Researcher: How does this 71-residue minibinder sit on its target, a rubrerythrin diiron-binding domain-containing protein from Candidatus Bathyarchaeota?

Starting design: DDDDNIVLITMALMDTGKELIKKNGGYSEEVEKKIREAAEELSKEFPPEEVKKALNIVGQFLPPFLWRNQQ

Target: MVMDMEKWTVEKALEVGAEMELESYTLYTKTAEKATYPGAKKLLMELAADEKRHREYFLQGLKDPKNVKMRTLKEHIPDLKITDKLVKVPLDPMADYPQILIYAAQREKTTHDFYVQIARRFKDTELGKMFNNFAKEELRHKYLIEKEYDDVVLAEM

Structure prediction before any mutation:
């Protein structure tokens, strides 16, 4: 079966982004339900709120793709790379909190890289700016998750 | 561009996977098998390494979350 790859549209990019943000929102809200520390729960719910906001931007863009407007984010966000090489684990009911954090951090890296790739396709457009901005926010999420992972591992030593 | 192909393949497999999930009434081993078969067909037209990278992305976003699968 041959897909018509040349006819993928702005609308499809926005649809895929919205679905990816919904799954990330679900990850963070469900992980927050398992968090035992008030600070960890607060962090995870803040990440979930960001993913919900990203999804809302994608859905608004689907409604009016030509009027997407974003300011360029210029902040530097460090990439700690603590979890990049760790074993990728499928989530299951028995996954412990550090395993969930590893999964979440790696998922954020995947989302970041994908959004950067989309932004290159739409270079010099408002859509490209949006995907670059959200890529930076996903890298910030990765940073925060890896900081949390490091704190959890240190506490268990 | 290799990055353009990975994005396009990812979007195609995501769309195909969503339709297969909808038709099946949920995610299953049969849906996963059909997604992999679609990827194999794309490997005949695109570099297999790009299809593999796209499939890895799809694998993180199409399978329902663990807690959603408990239903």
């Amino acid at each position: 079966m041959v897909m018509d790859m040349e006819k993928w549209t702005v609308e499809k990019a926005l649809e895929v982004g919205a679905e990816m943000e919904l799954e990330s929102y679900t990850l963070y809200t469900k992980t927050a339900e398992k968090a035992t520390y008030p600070g960890a729960k607060k962090l995870l719910m803040e990440l979930a709120a960001d993913e919900k906001r990203h999804r809302e931007y994608f859905l608004q863009g689907l409604k009016d793709p030509k009027n997407v407007k974003m300011r360029t984010l210029k902040e530097h966000i460090p990439d700690l790379k603590i979890t990049d090489k760790l074993v990728k684990v499928p989530l299951d009911p028995m996954a412990d909190y550090p395993q969930i954090l590893i999964y979440a951090a790696q998922r954020e890296k995947t989302t970041h890289d994908f959004y950067v790739q989309i932004a290159r396709r739409f270079k010099d457009t408002e859509l490209g700016k949006m995907f670059n901005n959200f890529a930076k926010e996903e890298l910030r999420h990765k940073y925060l998750i890896e900081k949390e992972y490091d704190d959890v591992v240190l506490a268990e030593m | 561009d290799d990055d353009d192909n990975i994005v396009l393949i990812t979007m195609a497999l995501m769309d195909t996977g969503k339709e297969l999930i909808k038709k099946n009434g949920g995610y299953s081993e049969e849906v996963e098998k059909k997604i992999r078969e679609a990827a194999e067909e794309l490997s005949k037209e695109f570099p297999p390494e790009e299809v593999k990278k796209a499939l890895n992305i799809v694998g993180q976003f199409l399978p329902p979350f663990l807690w959603r699968n408990q239903q």

Modeller: The structures and outcomes here are all computed, not measured. In binder helix 1, V7, T10, M11 and M14 cover a largely nonpolar target patch around A13, V16, F114 and I118, while D3 and D15 form salt bridges with target R120 and K12. Binder helix 3 sets I57, Q60 and F61 near target M20, R107 and T110, and the loop after it reaches target L27 and L91.

Researcher: Assess whether F46Y+R68E damages binding.

Modeller: It doesn't; predicted binding is stable. Neither loop position had a steady partner. Now Y46 meets target M5 and E68 grazes target T26 and K30, with no evident benefit, so the starting design stays.

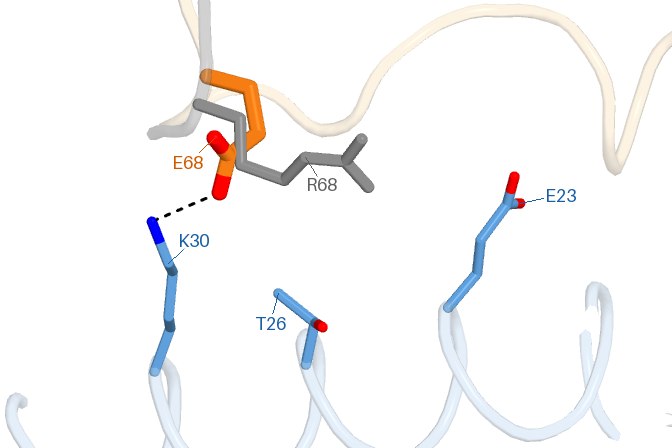
R68E near target E23, T26 and K30, with the old side chain gray, the new one orange and target residues blue. The close-ups each come from a single predicted structure, whose polar contacts are dashed; the text counts only contacts that most of the models share.

Researcher: Is the D3V+W67L variant going to bind worse?

Modeller: Yes, it is predicted to, and its pose is uncertain. Valine cannot keep the salt bridge to target R120, a possible cause, but the loop's W67, which brushed target L91, changes too.

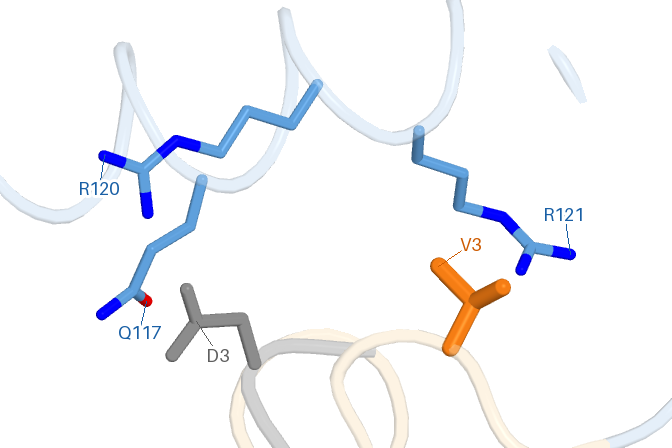
D3V overlaid on the earlier pose, with target Q117, R120 and R121.

Researcher: Is R68N a weaker or stronger partner?

Modeller: Apparently neither, in the model. Like the arginine, this loop asparagine finds no lasting target contact, and it is not kept.

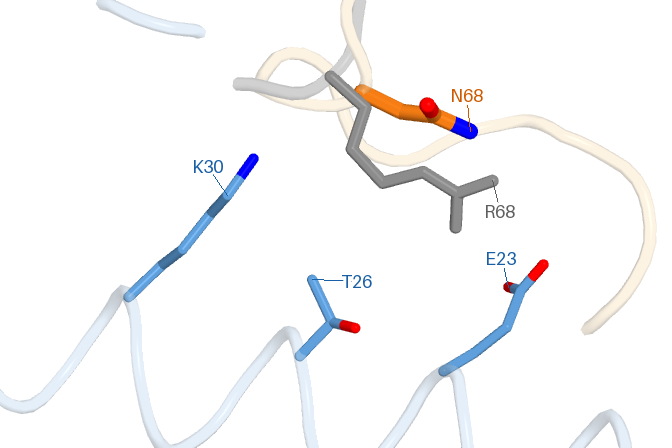
R68N with target E23, T26 and K30.

Researcher: Does M11F damage binding?

Modeller: It doesn't; predicted binding improves, making this the best design so far. Methionine lay against target K12, A13 and I118. Phenylalanine keeps the first two and trades I118 for V16 and F114, so its ring probably fills this nonpolar patch better.

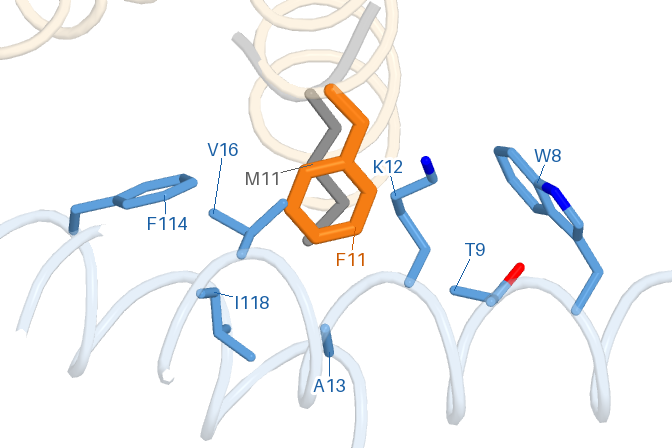
M11F among target W8, T9, K12, A13, V16, F114 and I118.

Researcher: Building on that, will F11Y+I57H bind worse?

Modeller: Yes, far worse by prediction, with no reliable pose. Both original residues leaned on target F114, and both replacements add polar groups. Burying those may be costly, though their effects cannot be separated.

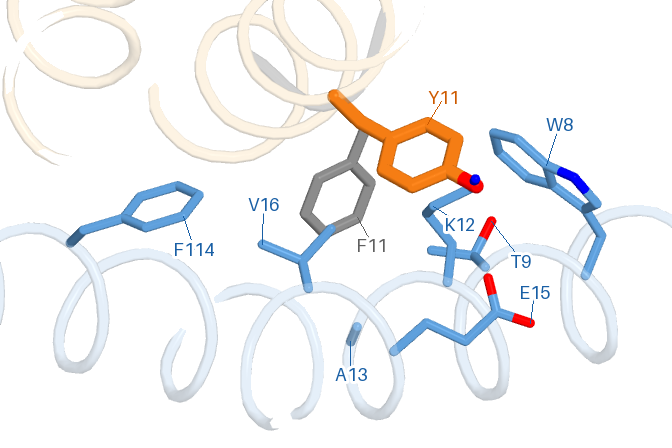
F11Y overlaid on the earlier pose, with target W8, T9, K12, A13, E15, V16 and F114.

Researcher: Does D15Q make a weaker or stronger partner?

Modeller: Weaker, the model suggests. The salt bridge to target K12 becomes a hydrogen bond, and the pose shifts. The negative charge probably helps hold binder helix 1 in place.

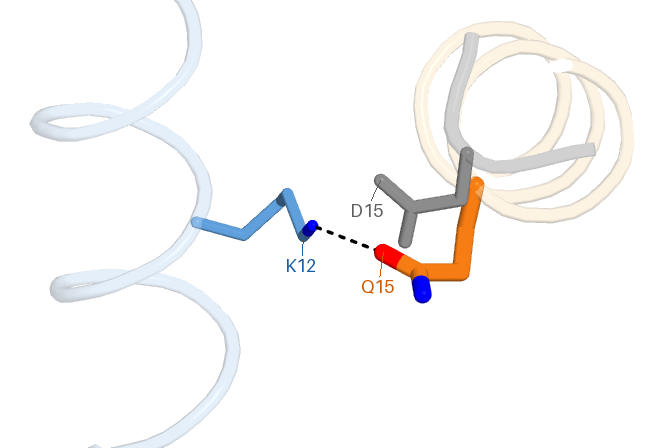
D15Q beside target K12.

Researcher: Assess whether L66F harms binding.

Modeller: It doesn't; computed binding holds steady. This loop position keeps target D92 and P93 and adds K30 and L91, while binder Q60 stops packing against target R107. The changes may offset each other, and leucine stays.

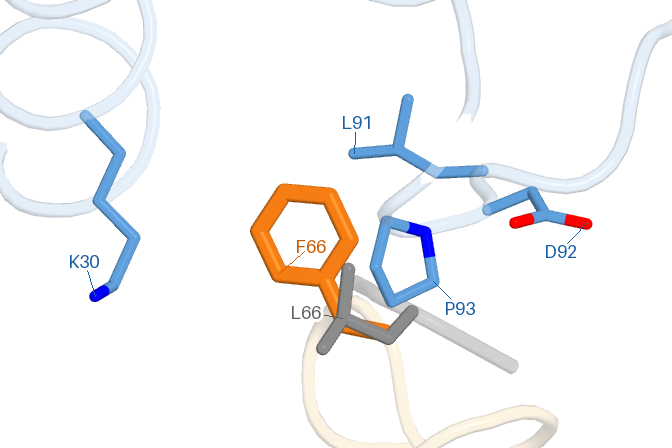
L66F with target K30, L91, D92 and P93.

Researcher: Is I57V+R68N going to bind worse?

Modeller: No, better in the prediction, and both mutations carry forward. The smaller valine still meets target T110 and F114, while position 68 gives up faint contact with target P90, L91 and D92. R68N alone made little difference earlier, which hints at valine, but that was before M11F, and the contacts don't explain the gain.

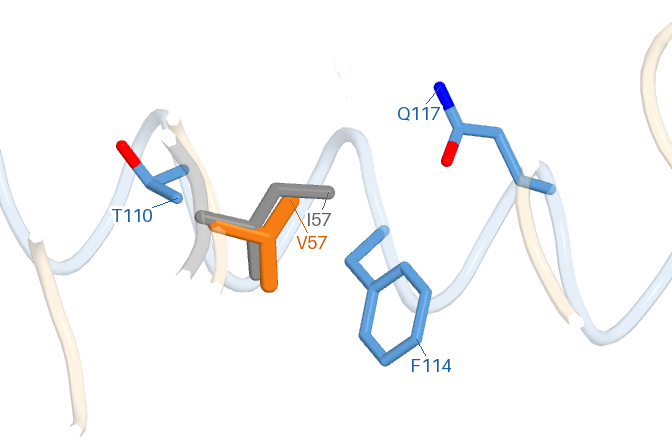
I57V with target T110, F114 and Q117.

Researcher: Is the N56S variant weaker or stronger?

Modeller: Neither, as modelled. Both small polar side chains only skim target K88 and T110 from helix 3, so the best design so far is unchanged.

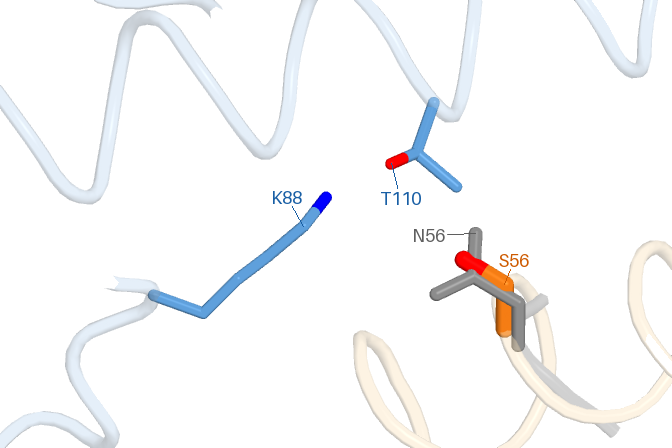
N56S near target K88 and T110.

Researcher: Does the next step, F61H+W67Y, damage binding?

Modeller: It doesn't; predicted binding improves, and both are kept. F61 rested on target M20, R107, T110 and T111; histidine retains M20 and hydrogen-bonds to target E19 and E23. W67 only grazed target L91, whereas tyrosine lies along target L27, K30 and K34 and hydrogen-bonds to T31. Both rings seem suited to these partly polar surfaces, but neither can take sole credit.

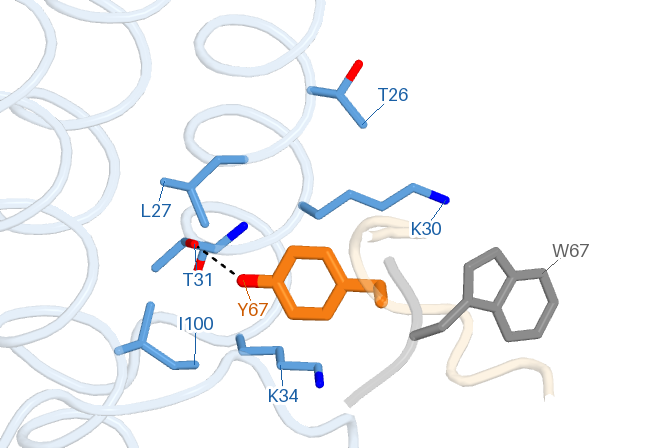
W67Y with target T26, L27, K30, T31, K34 and I100, the old binder overlaid on the new pose.

Researcher: Will V7I+N69Q bind worse?

Modeller: Yes, it is expected to. Position 7 keeps target I118 but exchanges Q117 for R121, and loop position 69 leaves target P93 for a slight touch on K30. Binder Q60, H61 and Y67 also lose hydrogen bonds, so the pair may disturb the wider fit despite some new packing.

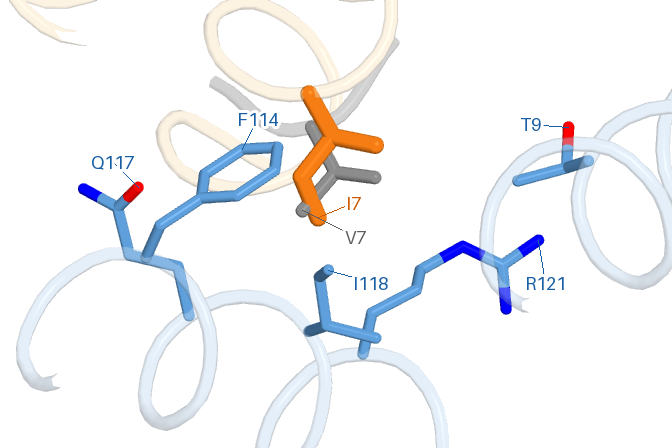
V7I with target T9, F114, Q117, I118 and R121.

Researcher: Is V7Y a weaker or stronger partner?

Modeller: Far weaker, by prediction, and no dependable pose emerges. Valine sits against target Q117 and I118, where there is probably too little room for a tyrosine ring.

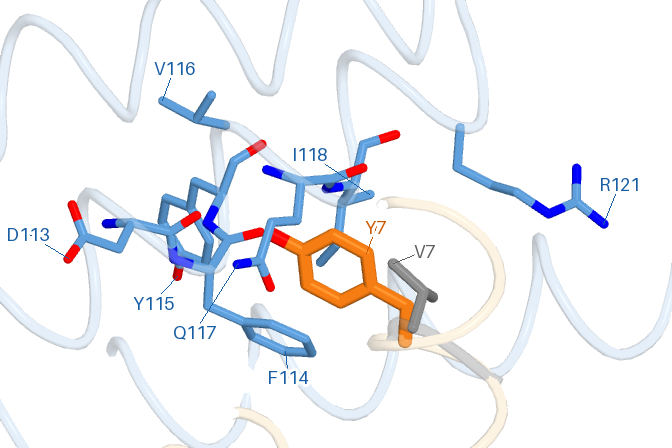
V7Y overlaid on the earlier pose, with target D113 through I118 and R121.

Researcher: Assess whether F65K damages binding.

Modeller: It doesn't; modelled binding improves, giving a new best design so far. By now the loop's F65 has no steady partner, whereas lysine forms a salt bridge with target E23. A complementary charge plausibly serves better than an idle nonpolar ring. Binder L66 also gains contact with target I100.

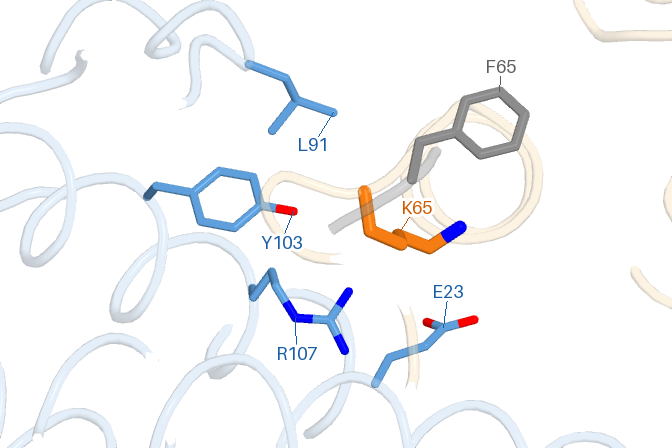
F65K with target E23, L91, Y103 and R107.

Researcher: Is H61F+P64L going to bind worse?

Modeller: Yes, worse in the model. Phenylalanine still touches target E19, M20 and E23, but cannot make histidine's hydrogen bonds to the glutamates, a likely cost. In the loop, proline brushed target L91, while leucine reaches target E23, L27 and R107.

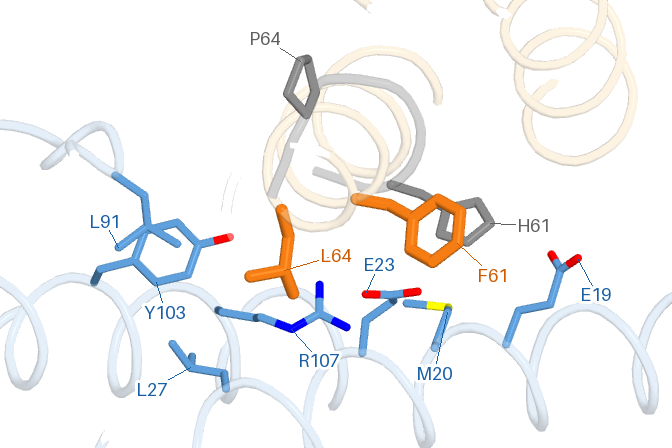
H61F+P64L with target E19, M20, E23, L27, L91, Y103 and R107.

Researcher: Does E45K make a weaker or stronger partner?

Modeller: Weaker, according to the prediction. Neither residue at this helix 2 position has steady target contact, so there is no direct explanation. Elsewhere, binder Q60 loses its hydrogen bond to target T111, and binder L66 swaps target I100 for P93.

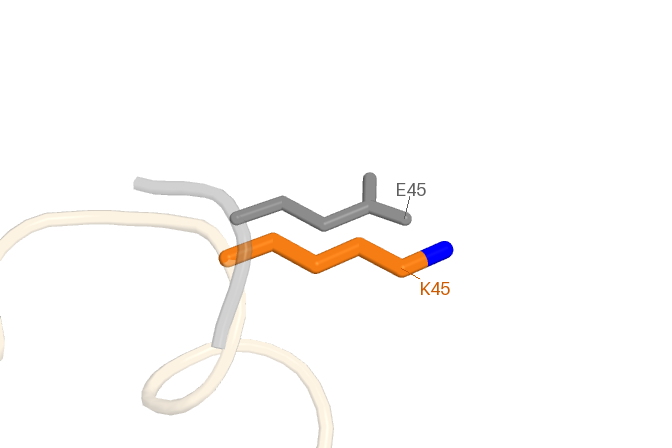
E45K, with no target residue close enough to draw.

Researcher: Does A38R+P64L hurt binding?

Modeller: It doesn't; predicted binding is about level, and neither is kept. Position 38, in helix 2, stays clear of the target. Position 64 goes from grazing target L91 to meeting E23, L27, Y103 and R107, but the pose shifts and binder H61 loses its hydrogen bond to target E23. Tolerance of leucine here suggests that H61F drove the loss with H61F+P64L.

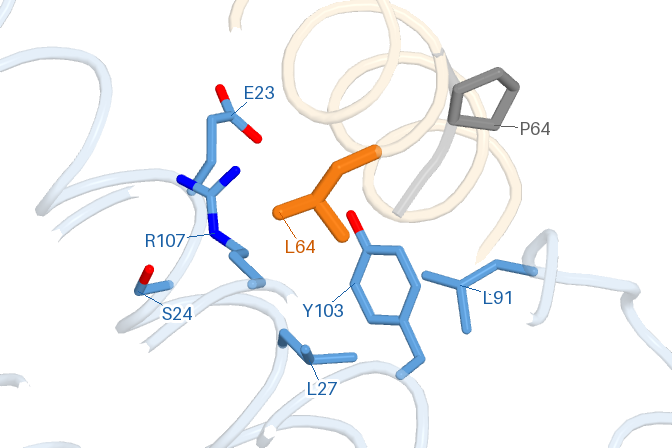
P64L with target E23, S24, L27, L91, Y103 and R107, the old binder overlaid on the new pose.

Researcher: Will V7L+A38R bind worse?

Modeller: Yes, far worse as computed, with no trustworthy pose. A38R was tolerated in the previous step, so suspicion falls on leucine, which may not fit valine's place against target Q117 and I118.

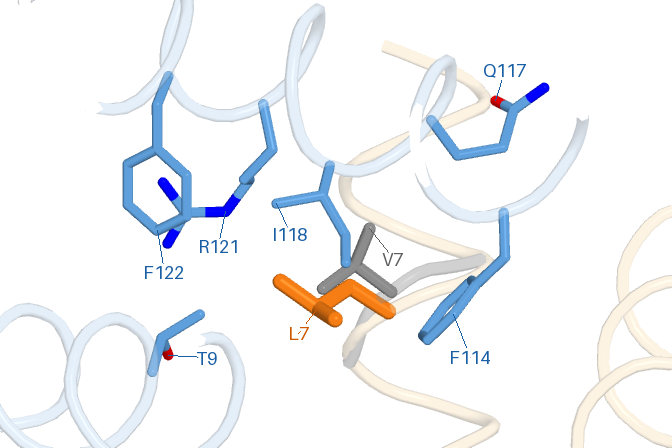
V7L overlaid on the earlier pose, with target T9, F114, Q117, I118, R121 and F122.

Researcher: Is V7L+H61F a weaker or stronger partner?

Modeller: Much weaker, the model indicates. Leucine adds target F114 and R121 to valine's contacts, while phenylalanine rests on target M20, E23 and R107 without histidine's hydrogen bonds. Either mutation may contribute, and touching more residues need not mean fitting better.

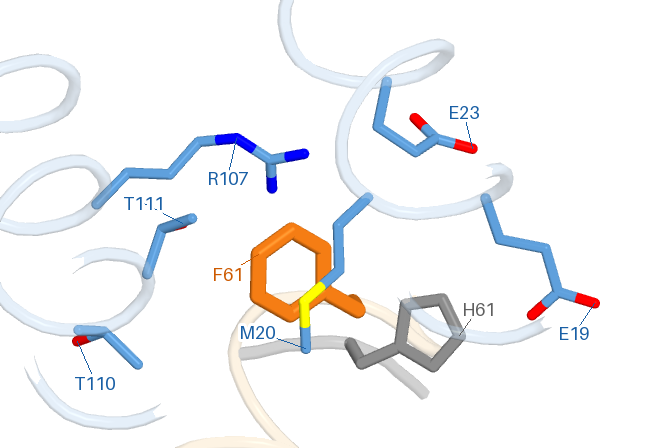
H61F with target E19, M20, E23, R107, T110 and T111.

Researcher: Which design is best overall?

Modeller: The one carrying M11F+I57V+F61H+F65K+W67Y+R68N, predicted to bind far better than the start, with a confidently modelled interface.

Final design: DDDDNIVLITFALMDTGKELIKKNGGYSEEVEKKIREAAEELSKEFPPEEVKKALNVVGQHLPPKLYNNQQ

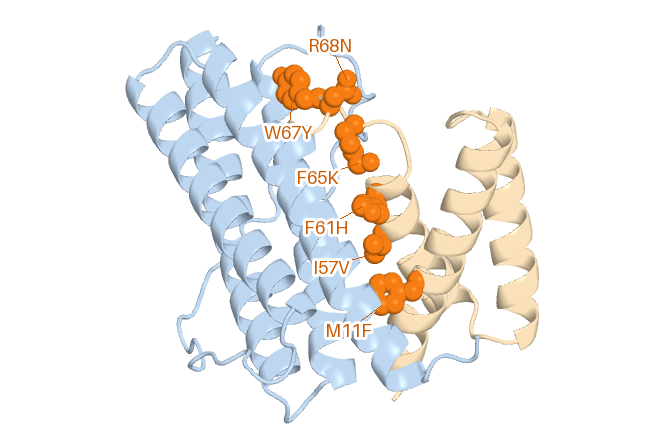
The final complex, with the target pale blue, the binder pale orange and side chains that differ from the start as orange spheres.

Researcher: What does this target want from a binder?

Modeller: The predictions favor a closely fitted nonpolar core: binder V7 against target Q117 and I118, binder F11 against target V16 and F114, and a compact valine at binder position 57, also on target F114. Around it they favor complementary charges, with binder D3, D15, K18 and K65 facing target R120, K12, E19 and E23 respectively. They also favor a pair of hydrogen-bonding rings, binder H61 at target E19 and E23, and binder Y67 along target L27, K30 and K34.

They argue against removing the charge at binder position 15 or reversing it at 45, and every variant with a larger residue at 7 fares worse. On the less certain evidence of paired mutations, they also discourage adding polar groups at binder positions 11 and 57 or returning 61 to phenylalanine.